Mutating an antibody Fv against a DUF1844 protein

The antibody covers the N-terminal tail of its target, the helix and loop that follow, and one face of a later helix, a surface mixing hydrophobic patches with small polar and charged side chains. The target is a DUF1844 domain-containing protein from Desulfobacterales, possibly just one domain of it. All structures and effects on binding here come from computation, not experiment.

Target sequence: MPEINFITFLLSLNSSALVHLGQHADPTSGATAKNLPVAKQTIDVIAMLEEKTRGNLTDEEKRLLTNVLYELRLLYVKETGGE

Starting Fv: VH: QVQLVQSGAEVKKPGSSVKVSCKASGGISLQDLFGWVRQAPGQGLEWVGSVFVALDKTNYARKFQGRVTITADKSSNIAYMELTSLRFEDTAVYYCARTHLFYPLPPFSIINTGMDVWGQGTTVTVSS VL: QSALTQPPSASGSPGQSVTISCTGTYNDFGDDNSVSWYQQHAGKVPKLMIFEDSRRPSGVPDRFSGSKSGNTASLTVSGLQAEDEADYYCSSFNINTLRAVFGGGTKLTVL

In silico complex, binder last:
């Protein structure tokens, strides 16, 4: 069983968001359906984590969180045509 | 469709270095793992190492530790492998290959796609 | 880390089934390891046939199947066809270390 920590949790949220953005099939079910409301909710969870953890992250954690949010927001805007 | 395009063939002298590039035309995802696999003439596939883009974490086979550096530049969508102190035995085709790491929510279990996209290979010949 | 052990060759007639074995250690096939299989035609780049022990990527026919039990993984090619003649490599991937190892390869001949 892989180690659970803040980084692996962020990567799990990112994987979920990418599936709901239609970027990957869900490898457990094989499903490929977009769910943009769930993708937005997941991005909002990550944004809340950024706020709640401010001043409390290692440099590595902060870099990953920043990169994940940036990339997911760009993808979301692309999929919605501008939000 | 994602494609990996590698730099051209190289002829090198023993003791020198080679740096092979691998450009991802569909871009590099944070959760991509870029691996390098070589194949000497008439031989099988041999894993050299990899880099996990999200963490910039490198992993090298023991026989290459100290002689190889693998990097990925997400801004240019290029991964690199540099092999130093070249020997005649390093003559091989060097492939880059992409694996995507999927992290499902609990129970956490990393699922990998395997090396599902391969570059065309770069022939490196070490000759005096 | 030692290469995984595969038979150097295997053969079958068209329409038959062929199974290629891949043997490793506890460290190669434990709970944190997954197996993939690659097909390589002469002069071509390898192609992924099986990942996560038994899953097929899109576009790979269902006559290719994989399994893992104990320290052995197996690739079975049913309904053997002439185009299946190629080299086949197993690989083990560790999810914690992100390291991989390949088997020595098996040359599959279609008679």
């Amino acid at each position: 069983m892989p180690e659970i920590n803040f980084i692996t949790f962020l990567l799990s949220l990112n994987s979920s968001a990418l599936v709901h953005l239609g970027q990957h099939a869900d490898p457990t079910s094989g499903a490929t359906a977009k769910n943009l409301p769930v993708a937005k909710q997941t991005i909002d969870v990550i944004a809340m984590l950024e706020e709640k953890t401010r001043g409390n992250l290692t440099d590595e954690e902060k870099r990953l969180l920043t990169n994940v949010l940036y990339e997911l927001r760009l993808l979301y805007v692309k999929e919605t045509g501008g939000e | 469709q994602v494609q990996l395009v590698q730099s051209g063939a190289e002829v090198k002298k023993p003791g020198s270095s080679v740096k092979v590039s691998c450009k991802a035309s569909g871009g590099i995802s944070l959760q991509d793992l870029f691996g390098w696999v070589r194949q000497a003439p008439g031989q099988g596939l041999e894993w050299v190492g990899s880099v996990f883009v999200a963490l910039d974490k490198t992993n090298y086979a023991r026989k290459f530790q100290g002689r190889v550096t693998i990097t990925a530049d997400k801004s240019s969508n290029i991964a690199y492998m540099e092999l130093t102190s070249l020997r005649f035995e390093d003559t091989a085709v060097y492939y880059c290959a992409r694996t995507h790491l999927f992290y499902p929510l609990p129970p956490f279990s990393i699922i990998n796609t395997g090396m599902d996209v391969w570059g065309q290979g770069t022939t490196v010949t070490v000759s005096s | 880390q030692s290469a995984l052990t595969q038979p150097p060759s295997a053969s079958g007639s068209p329409g038959q089934s062929v199974t290629i074995s891949c043997t490793g250690t506890y460290n190669d096939f434990g709970d944190d390891n997954s197996v993939s299989w690659y097909q390589q035609h002469a002069g071509k780049v390898p192609k992924l046939m099986i990942f996560e022990d038994s899953r097929r990527p899109s576009g790979v026919p269902d006559r290719f199947s994989g399994s893992k039990s104990g320290n052995t993984a197996s690739l079975t090619v049913s309904g053997l066809q002439a185009e299946d003649e190629a080299d086949y490599y197993c690989s083990s991937f560790n999810i914690n270390t992100l390291r991989a190892v390949f088997g020595g390869g098996t040359k599959l001949t279609v008679l």

Numbering is sequential along each chain. At the outset, heavy-chain CDR-H3 lies over the target's first helix, loop and tail, while CDR-H1 and CDR-H2 reach the later helix. The light chain touches the tail and loop. Each mutant is built on and compared with the incumbent, the best design so far.

1. Should heavy-chain Ser109Lys be made, recognition of the target is predicted to continue essentially unaltered. This CDR-H3 serine only grazes target Pro2, and the lysine finds no lasting partner, so its added length and charge seem to go unused. The starting design remains the incumbent.

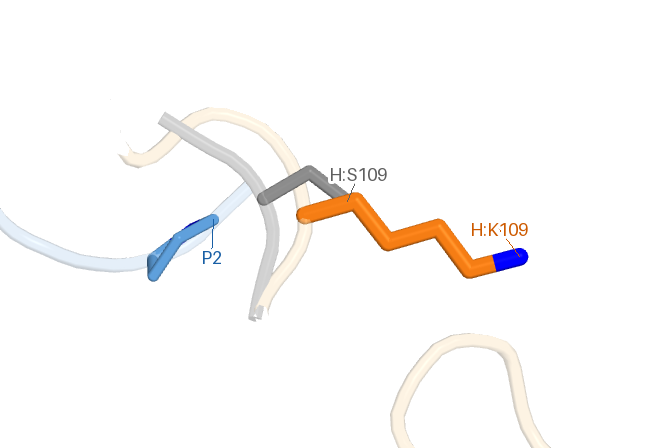
Heavy-chain Ser109Lys near target Pro2, with the old side chain gray, the new one orange and target residues blue. Only one of the repeated predictions is pictured each time, with dashes for its possible hydrogen bonds; the text follows the consensus of the predictions, so the two can differ.

2. With light-chain Asn96Leu in place, the target is engaged about as well as by the incumbent in the model. The CDR-L3 asparagine brushes target Pro2, whereas leucine rests against it, a sensible match for a nonpolar ring. However, heavy-chain Pro104 loses its backbone hydrogen bond to target Ser12, which may cancel the gain. The mutation is not kept.

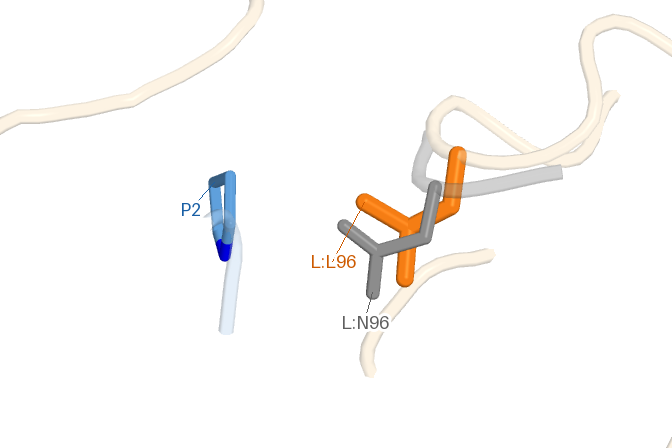
Light-chain Asn96Leu beside target Pro2.

3. When heavy-chain Gln31Ser, Phe108Pro and Ser109Arg are introduced, predicted binding holds roughly steady. In CDR-H1, serine is too short to keep the glutamine's packing against target Leu11 and Asn14 or its hydrogen bonds to Asn14 and Ser15. Positions 108 and 109 skim the target's tail both before and after, and the bond from heavy-chain Pro104 to target Ser12 disappears. Either these losses matter little or something offsets them. The incumbent stays.

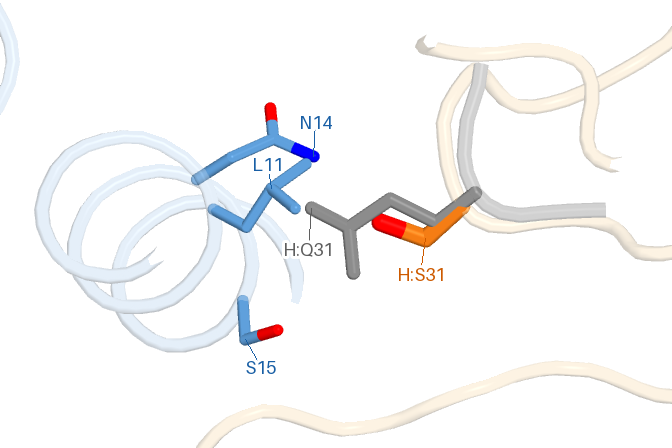
Heavy-chain Gln31Ser with target Leu11, Asn14 and Ser15.

4. Heavy-chain His100Asn appears to have little effect on computed binding. The CDR-H3 histidine leans on target His24 and hydrogen-bonds to it, while the smaller asparagine hardly reaches it. That pairing therefore looks dispensable, but removing it brings no advantage, and the incumbent stands.

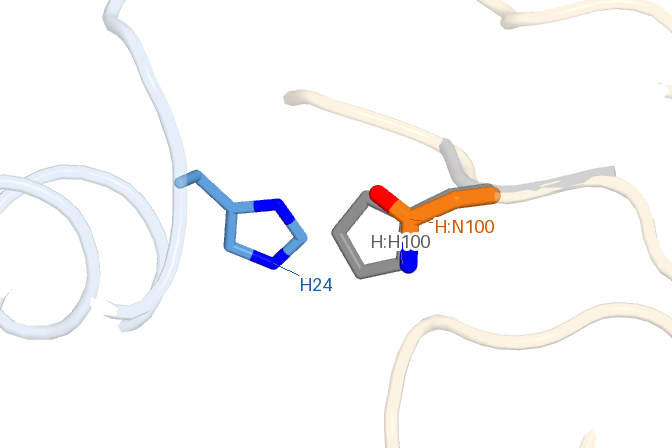
Heavy-chain His100Asn next to target His24.

5. With heavy-chain Ser29Arg, Asp56Glu and His100Asn plus light-chain Asn96Leu in place, predicted binding is stronger than for the incumbent. Arginine reaches from CDR-H1 to hydrogen-bond with target Gln23, where serine had no partner. Asn100 this time bonds to target His24, heavy-chain Phe102 settles against that histidine too, and Leu96 covers target Pro2. Position 56 stays clear of the target. His100Asn and Asn96Leu were each neutral alone, making the arginine a plausible contributor, although the combination may be what counts. All four are carried forward.

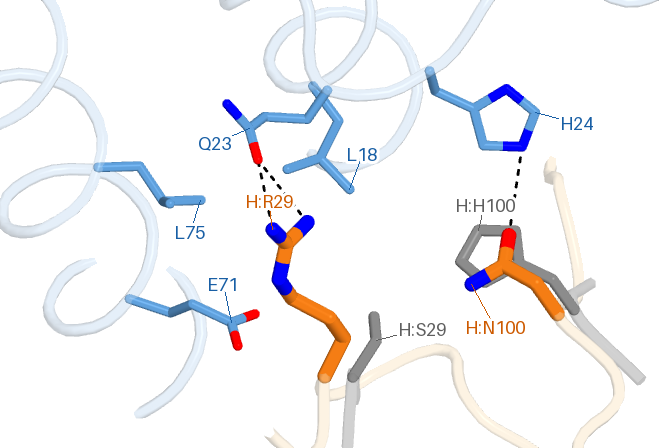
Heavy-chain His100Asn and Ser29Arg among target Leu18, Gln23, His24, Glu71 and Leu75.

6. Should heavy-chain Leu30Met and Phe102Trp be made along with light-chain Arg55Ser, recognition is expected to deteriorate sharply. Methionine preserves the leucine's contacts with target Asn67, Val68 and Glu71. The bulkier tryptophan keeps target Ser15, Val19 and Pro27 but gives up His24, and serine in CDR-L2 cannot replace the arginine's hydrogen bond to the backbone of target Pro27. Both losses fall on the same target loop, suggesting that holding it matters, though neither is tested separately. The mutant is discarded.

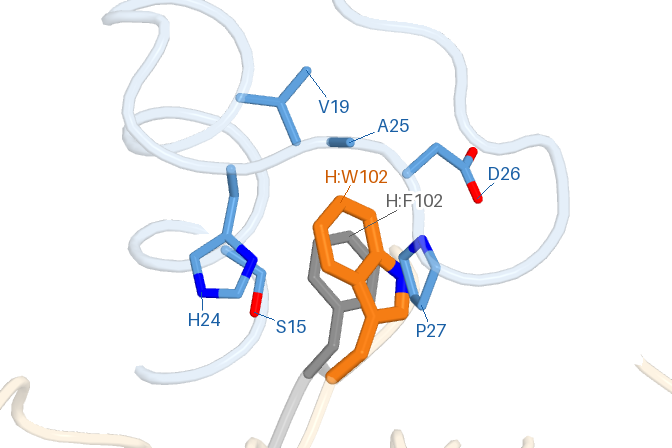
Heavy-chain Phe102Trp with target Ser15, Val19, His24 and Pro27.

7. With heavy-chain Ile28Tyr, Gln31Tyr and Pro104Asn in place, the modelled target is engaged worse than by the incumbent. Tyr28 gains target Leu18, Gln23 and His24, hydrogen-bonding to the last, where isoleucine only brushed Glu71. Tyr31 trades the glutamine's contacts with target Leu11, Asn14 and Ser15 for Leu18, and Asn104 swaps a backbone bond to target Ser12 for contact with Thr28. Heavy-chain Arg29 also releases target Gln23, and Leu105 shifts from target Ser12 to Ile4. The new rings may displace as much as they add. None of the mutations is retained.

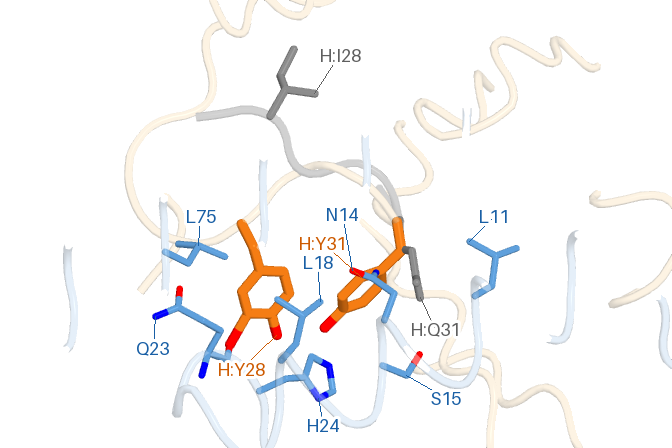
Heavy-chain Gln31Tyr and Ile28Tyr near target Leu11, Asn14, Ser15, Leu18, Gln23 and His24.

8. When heavy-chain Phe108Pro is introduced on its own, predicted binding improves. In the incumbent, this CDR-H3 phenylalanine lies against target Ile4, Phe9 and Ser12. Proline instead nestles against Met1, Pro2 and Ile4, while heavy-chain Leu55 slips off target Glu60. A compact nonpolar ring probably suits the tail and may also stiffen CDR-H3. The same mutation brought no net gain in mutant 3, so its surroundings seem to matter. This becomes the incumbent.

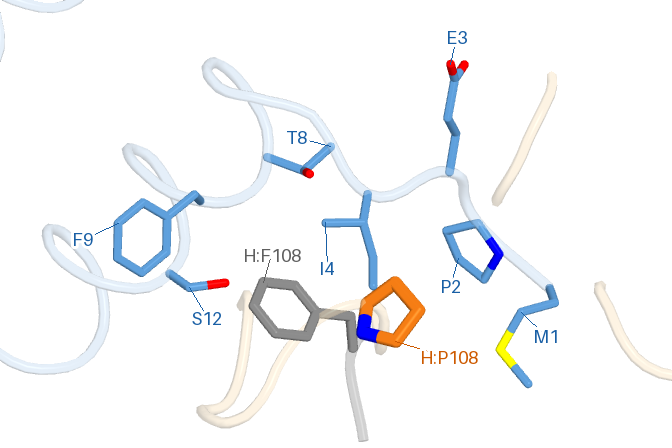
Heavy-chain Phe108Pro with target Met1, Pro2, Ile4, Phe9 and Ser12.

9. Heavy-chain Phe102Ile, Tyr103Phe and Leu105Pro together appear to impair computed binding severely. Phe102 spreads across target Ser15, Val19, His24, Asp26 and Pro27, a surface that isoleucine scarcely reaches. Phe103 retains the tyrosine's hold on target Leu11, Ser12 and Ser15 and adds a backbone bond to Ser12. Pro105 largely loses the leucine's contact with that serine, and heavy-chain Pro104 loses its bond to it. Stripping nonpolar bulk from positions 102 and 105 is a likely cause, and the incumbent is unchanged.

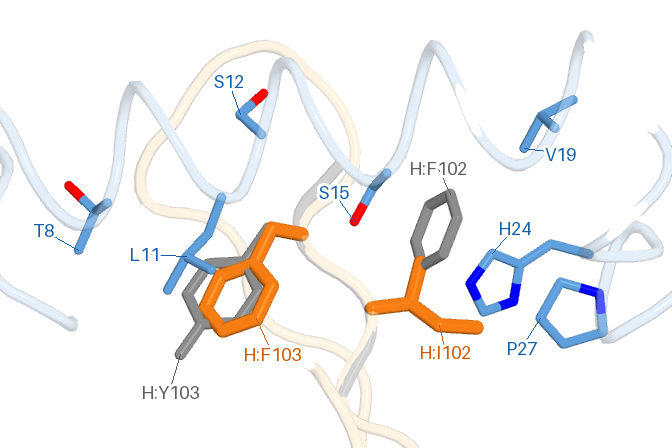
Heavy-chain Tyr103Phe and Phe102Ile with target Leu11, Ser12, Ser15, Val19, His24 and Pro27.

10. With heavy-chain Tyr103Phe, Leu105Pro and Ser109Lys in place, predicted binding is far weaker than for the incumbent, even with Phe102 intact. Phe103 reproduces the tyrosine's contacts, and Lys109 merely brushes target Pro2. Pro105 again withdraws from target Ser12, and the neighboring Pro104 again loses its backbone bond there. Proline is the main suspect, since it removes the leucine's reach and constrains the backbone, but it has not been separated from Tyr103Phe. The mutant is dropped.

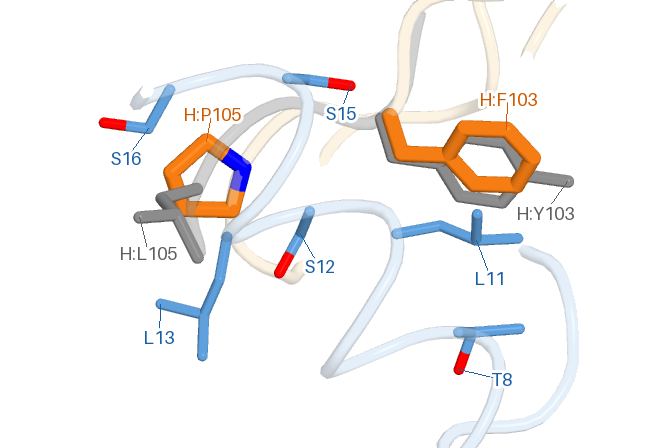
Heavy-chain Tyr103Phe and Leu105Pro along target Thr8, Leu11, Ser12 and Ser15.

11. Should heavy-chain Thr99Ser and Pro104Leu be made with light-chain Ile95Lys, recognition is predicted to improve. The contacts do not readily explain this. Position 99 stays off the target, Leu104 gives up the proline's bond to target Ser12 and its packing against Thr28, and Lys95 abandons target Pro2. Elsewhere, heavy-chain Leu105 gains target Phe9, and Gln31 moves from target Leu11 and Asn14 to Leu18. Removing the proline might let CDR-H3 settle more comfortably. All three mutations enter the incumbent.

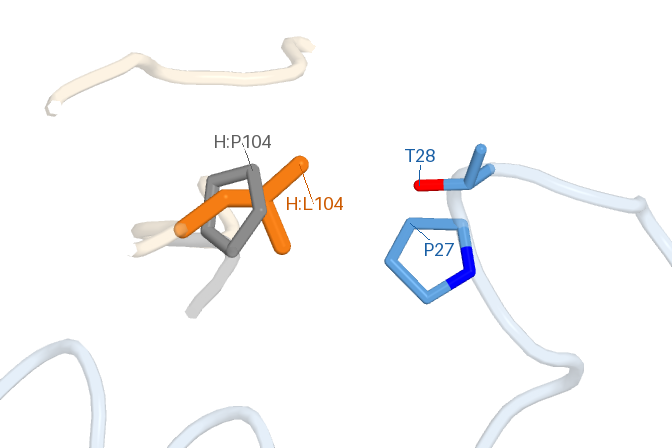
Heavy-chain Pro104Leu beside target Pro27 and Thr28.

12. With heavy-chain Asp32Asn, Tyr103Phe and Ser109Lys in place, the target is predicted to be engaged better than by the incumbent, and all three are kept. Again the contacts say little about why. Position 32 in CDR-H1 has no partner either way, and position 109 still only skims target Pro2. Phe103 loses target Thr8 but keeps Leu11, Ser12 and the backbone bond to Ser15, so the hydroxyl seems unnecessary. Both mutations also shift the net charge in the positive direction in the case of positions 32 and 109, which could play a part. Since Tyr103Phe and Ser109Lys are tolerated here, Leu105Pro looks more responsible for mutant 10, although the background differs.

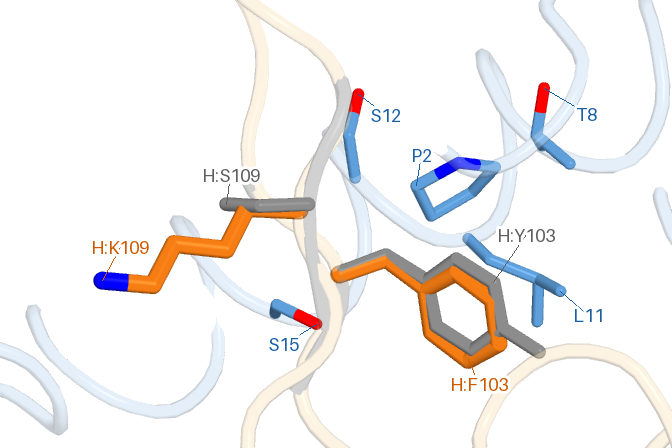
Heavy-chain Tyr103Phe and Ser109Lys with target Pro2, Thr8, Leu11, Ser12 and Ser15.

13. When heavy-chain Leu101Ser, Phe102Tyr and Leu104Phe are introduced, modelled binding declines. Ser101 loses the leucine's light touch on target Ser15. Tyr102 shifts from target Pro27 toward Leu18, while Phe104, unlike the loosely placed leucine, occupies Ser15, Val19 and Pro27. Meanwhile, heavy-chain Phe52 and Leu55 lose target Leu11 and Ile7, respectively. Extra aromatic bulk in CDR-H3 may be levering CDR-H2 off the helix. The incumbent stays.

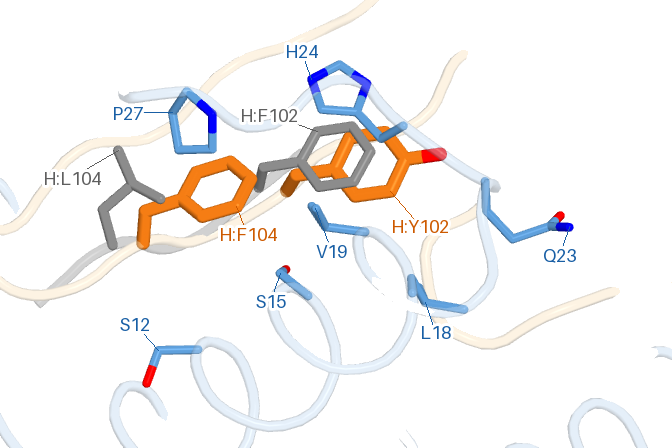
Heavy-chain Phe102Tyr and Leu104Phe with target Ser15, Leu18, Val19, His24 and Pro27.

14. Heavy-chain Gln31Phe, Ala54Ile and Pro108Tyr appear to impair predicted binding greatly. Phe31 adds target Gln23 and His24 to its contact with Leu18. In CDR-H2, Ile54 presses against target Leu11, Leu64 and Val68, where alanine made only glancing contact, and Tyr108 exchanges target Met1 for Thr8. Heavy-chain Leu30 loses target Val68 and its backbone bond to Glu71, and Arg29 leaves Glu71 for Gln23. The larger side chains may push CDR-H1 off the later helix, and none is kept.

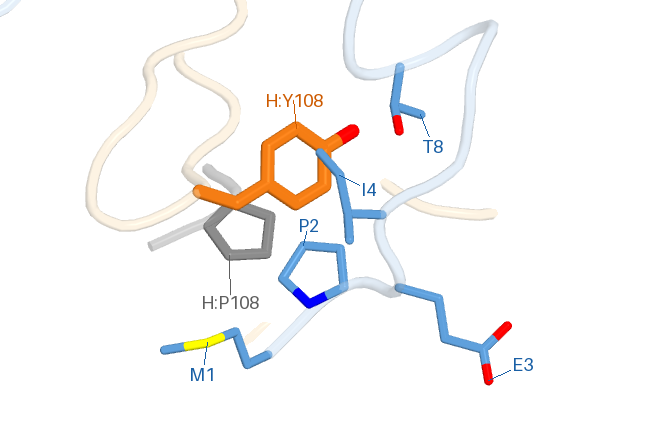
Heavy-chain Pro108Tyr with target Met1, Pro2, Ile4 and Thr8.

15. With heavy-chain Ala54Tyr alone in place, computed binding is much weaker than for the incumbent, and the mutation is rejected. Tyrosine contacts target Leu11, Asn14, Leu64 and Val68, far more surface than alanine reaches, so lost contacts are no explanation. More likely the space between the target's helices is too tight for a large side chain, which would also fit Ala54Ile in mutant 14.

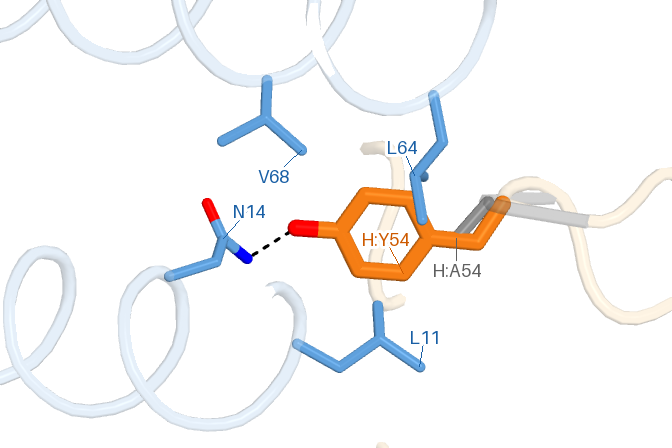
Heavy-chain Ala54Tyr among target Leu11, Asn14, Leu64 and Val68.

16. Should heavy-chain Ile110Val be made, recognition is expected to stay about the same. Both branched CDR-H3 side chains rest on target Pro2, so the isoleucine's extra carbon seems to add little. The incumbent keeps Ile110.

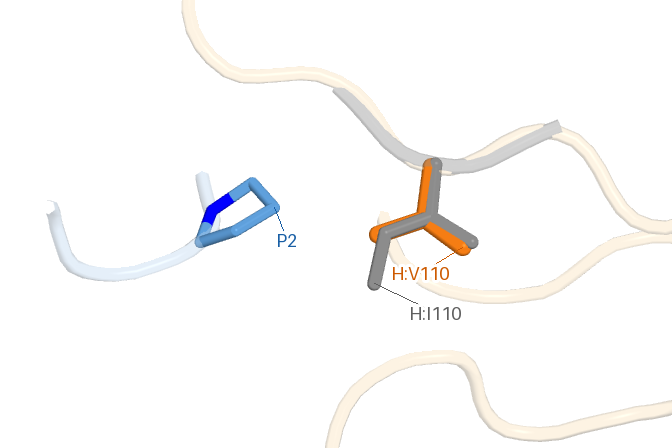
Heavy-chain Ile110Val against target Pro2.

The best design overall is mutant 12, which accumulates the mutations of mutants 5, 8, 11 and 12. It is predicted to bind far better than the starting Fv, with a confidently modelled interface.

Final Fv: VH: QVQLVQSGAEVKKPGSSVKVSCKASGGIRLQNLFGWVRQAPGQGLEWVGSVFVALEKTNYARKFQGRVTITADKSSNIAYMELTSLRFEDTAVYYCARSNLFFLLPPPKIINTGMDVWGQGTTVTVSS VL: QSALTQPPSASGSPGQSVTISCTGTYNDFGDDNSVSWYQQHAGKVPKLMIFEDSRRPSGVPDRFSGSKSGNTASLTVSGLQAEDEADYYCSSFNKLTLRAVFGGGTKLTVL

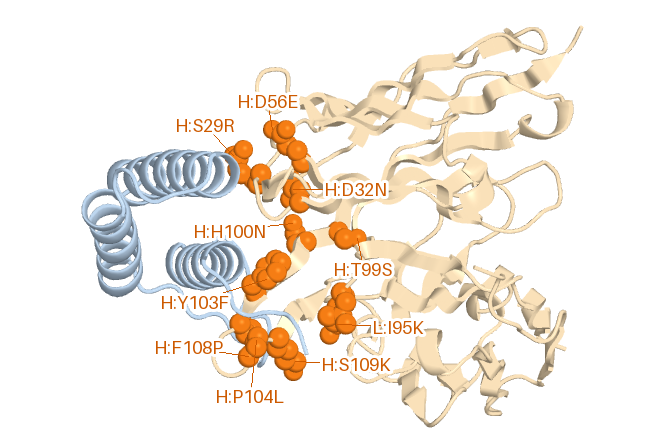
The final complex, with the target pale blue, the binder pale orange and side chains that differ from the start as orange spheres.

For this target, the predictions favor closely fitting nonpolar side chains in CDR-H3. Heavy-chain Phe102 spans target Ser15, His24 and Pro27, and every mutant replacing it fares worse, though always with other mutations present. Heavy-chain Phe103 covers target Leu11 and Ser12 while its backbone bonds to Ser15, and Leu105 fills in against target Ile4, Phe9 and Ser12. The target's tail suits compact hydrophobic partners: proline at heavy-chain 108, isoleucine or valine at 110, and leucine at light-chain 96.

Around that core, the favored design keeps heavy-chain Phe52 and Leu55 against target Leu11 and Ile7, and Leu30 against the later helix. Long basic side chains serve the edges, with heavy-chain Arg29 and the salt-bridging framework Lys74 at target Glu71, and light-chain Arg55 bonded to the backbone of target Pro27. The predictions argue most clearly against bulk at heavy-chain 54, and more tentatively against proline at 105 and aromatic rings at 31. Added contact is not enough if it crowds the fit or loosens neighboring loops.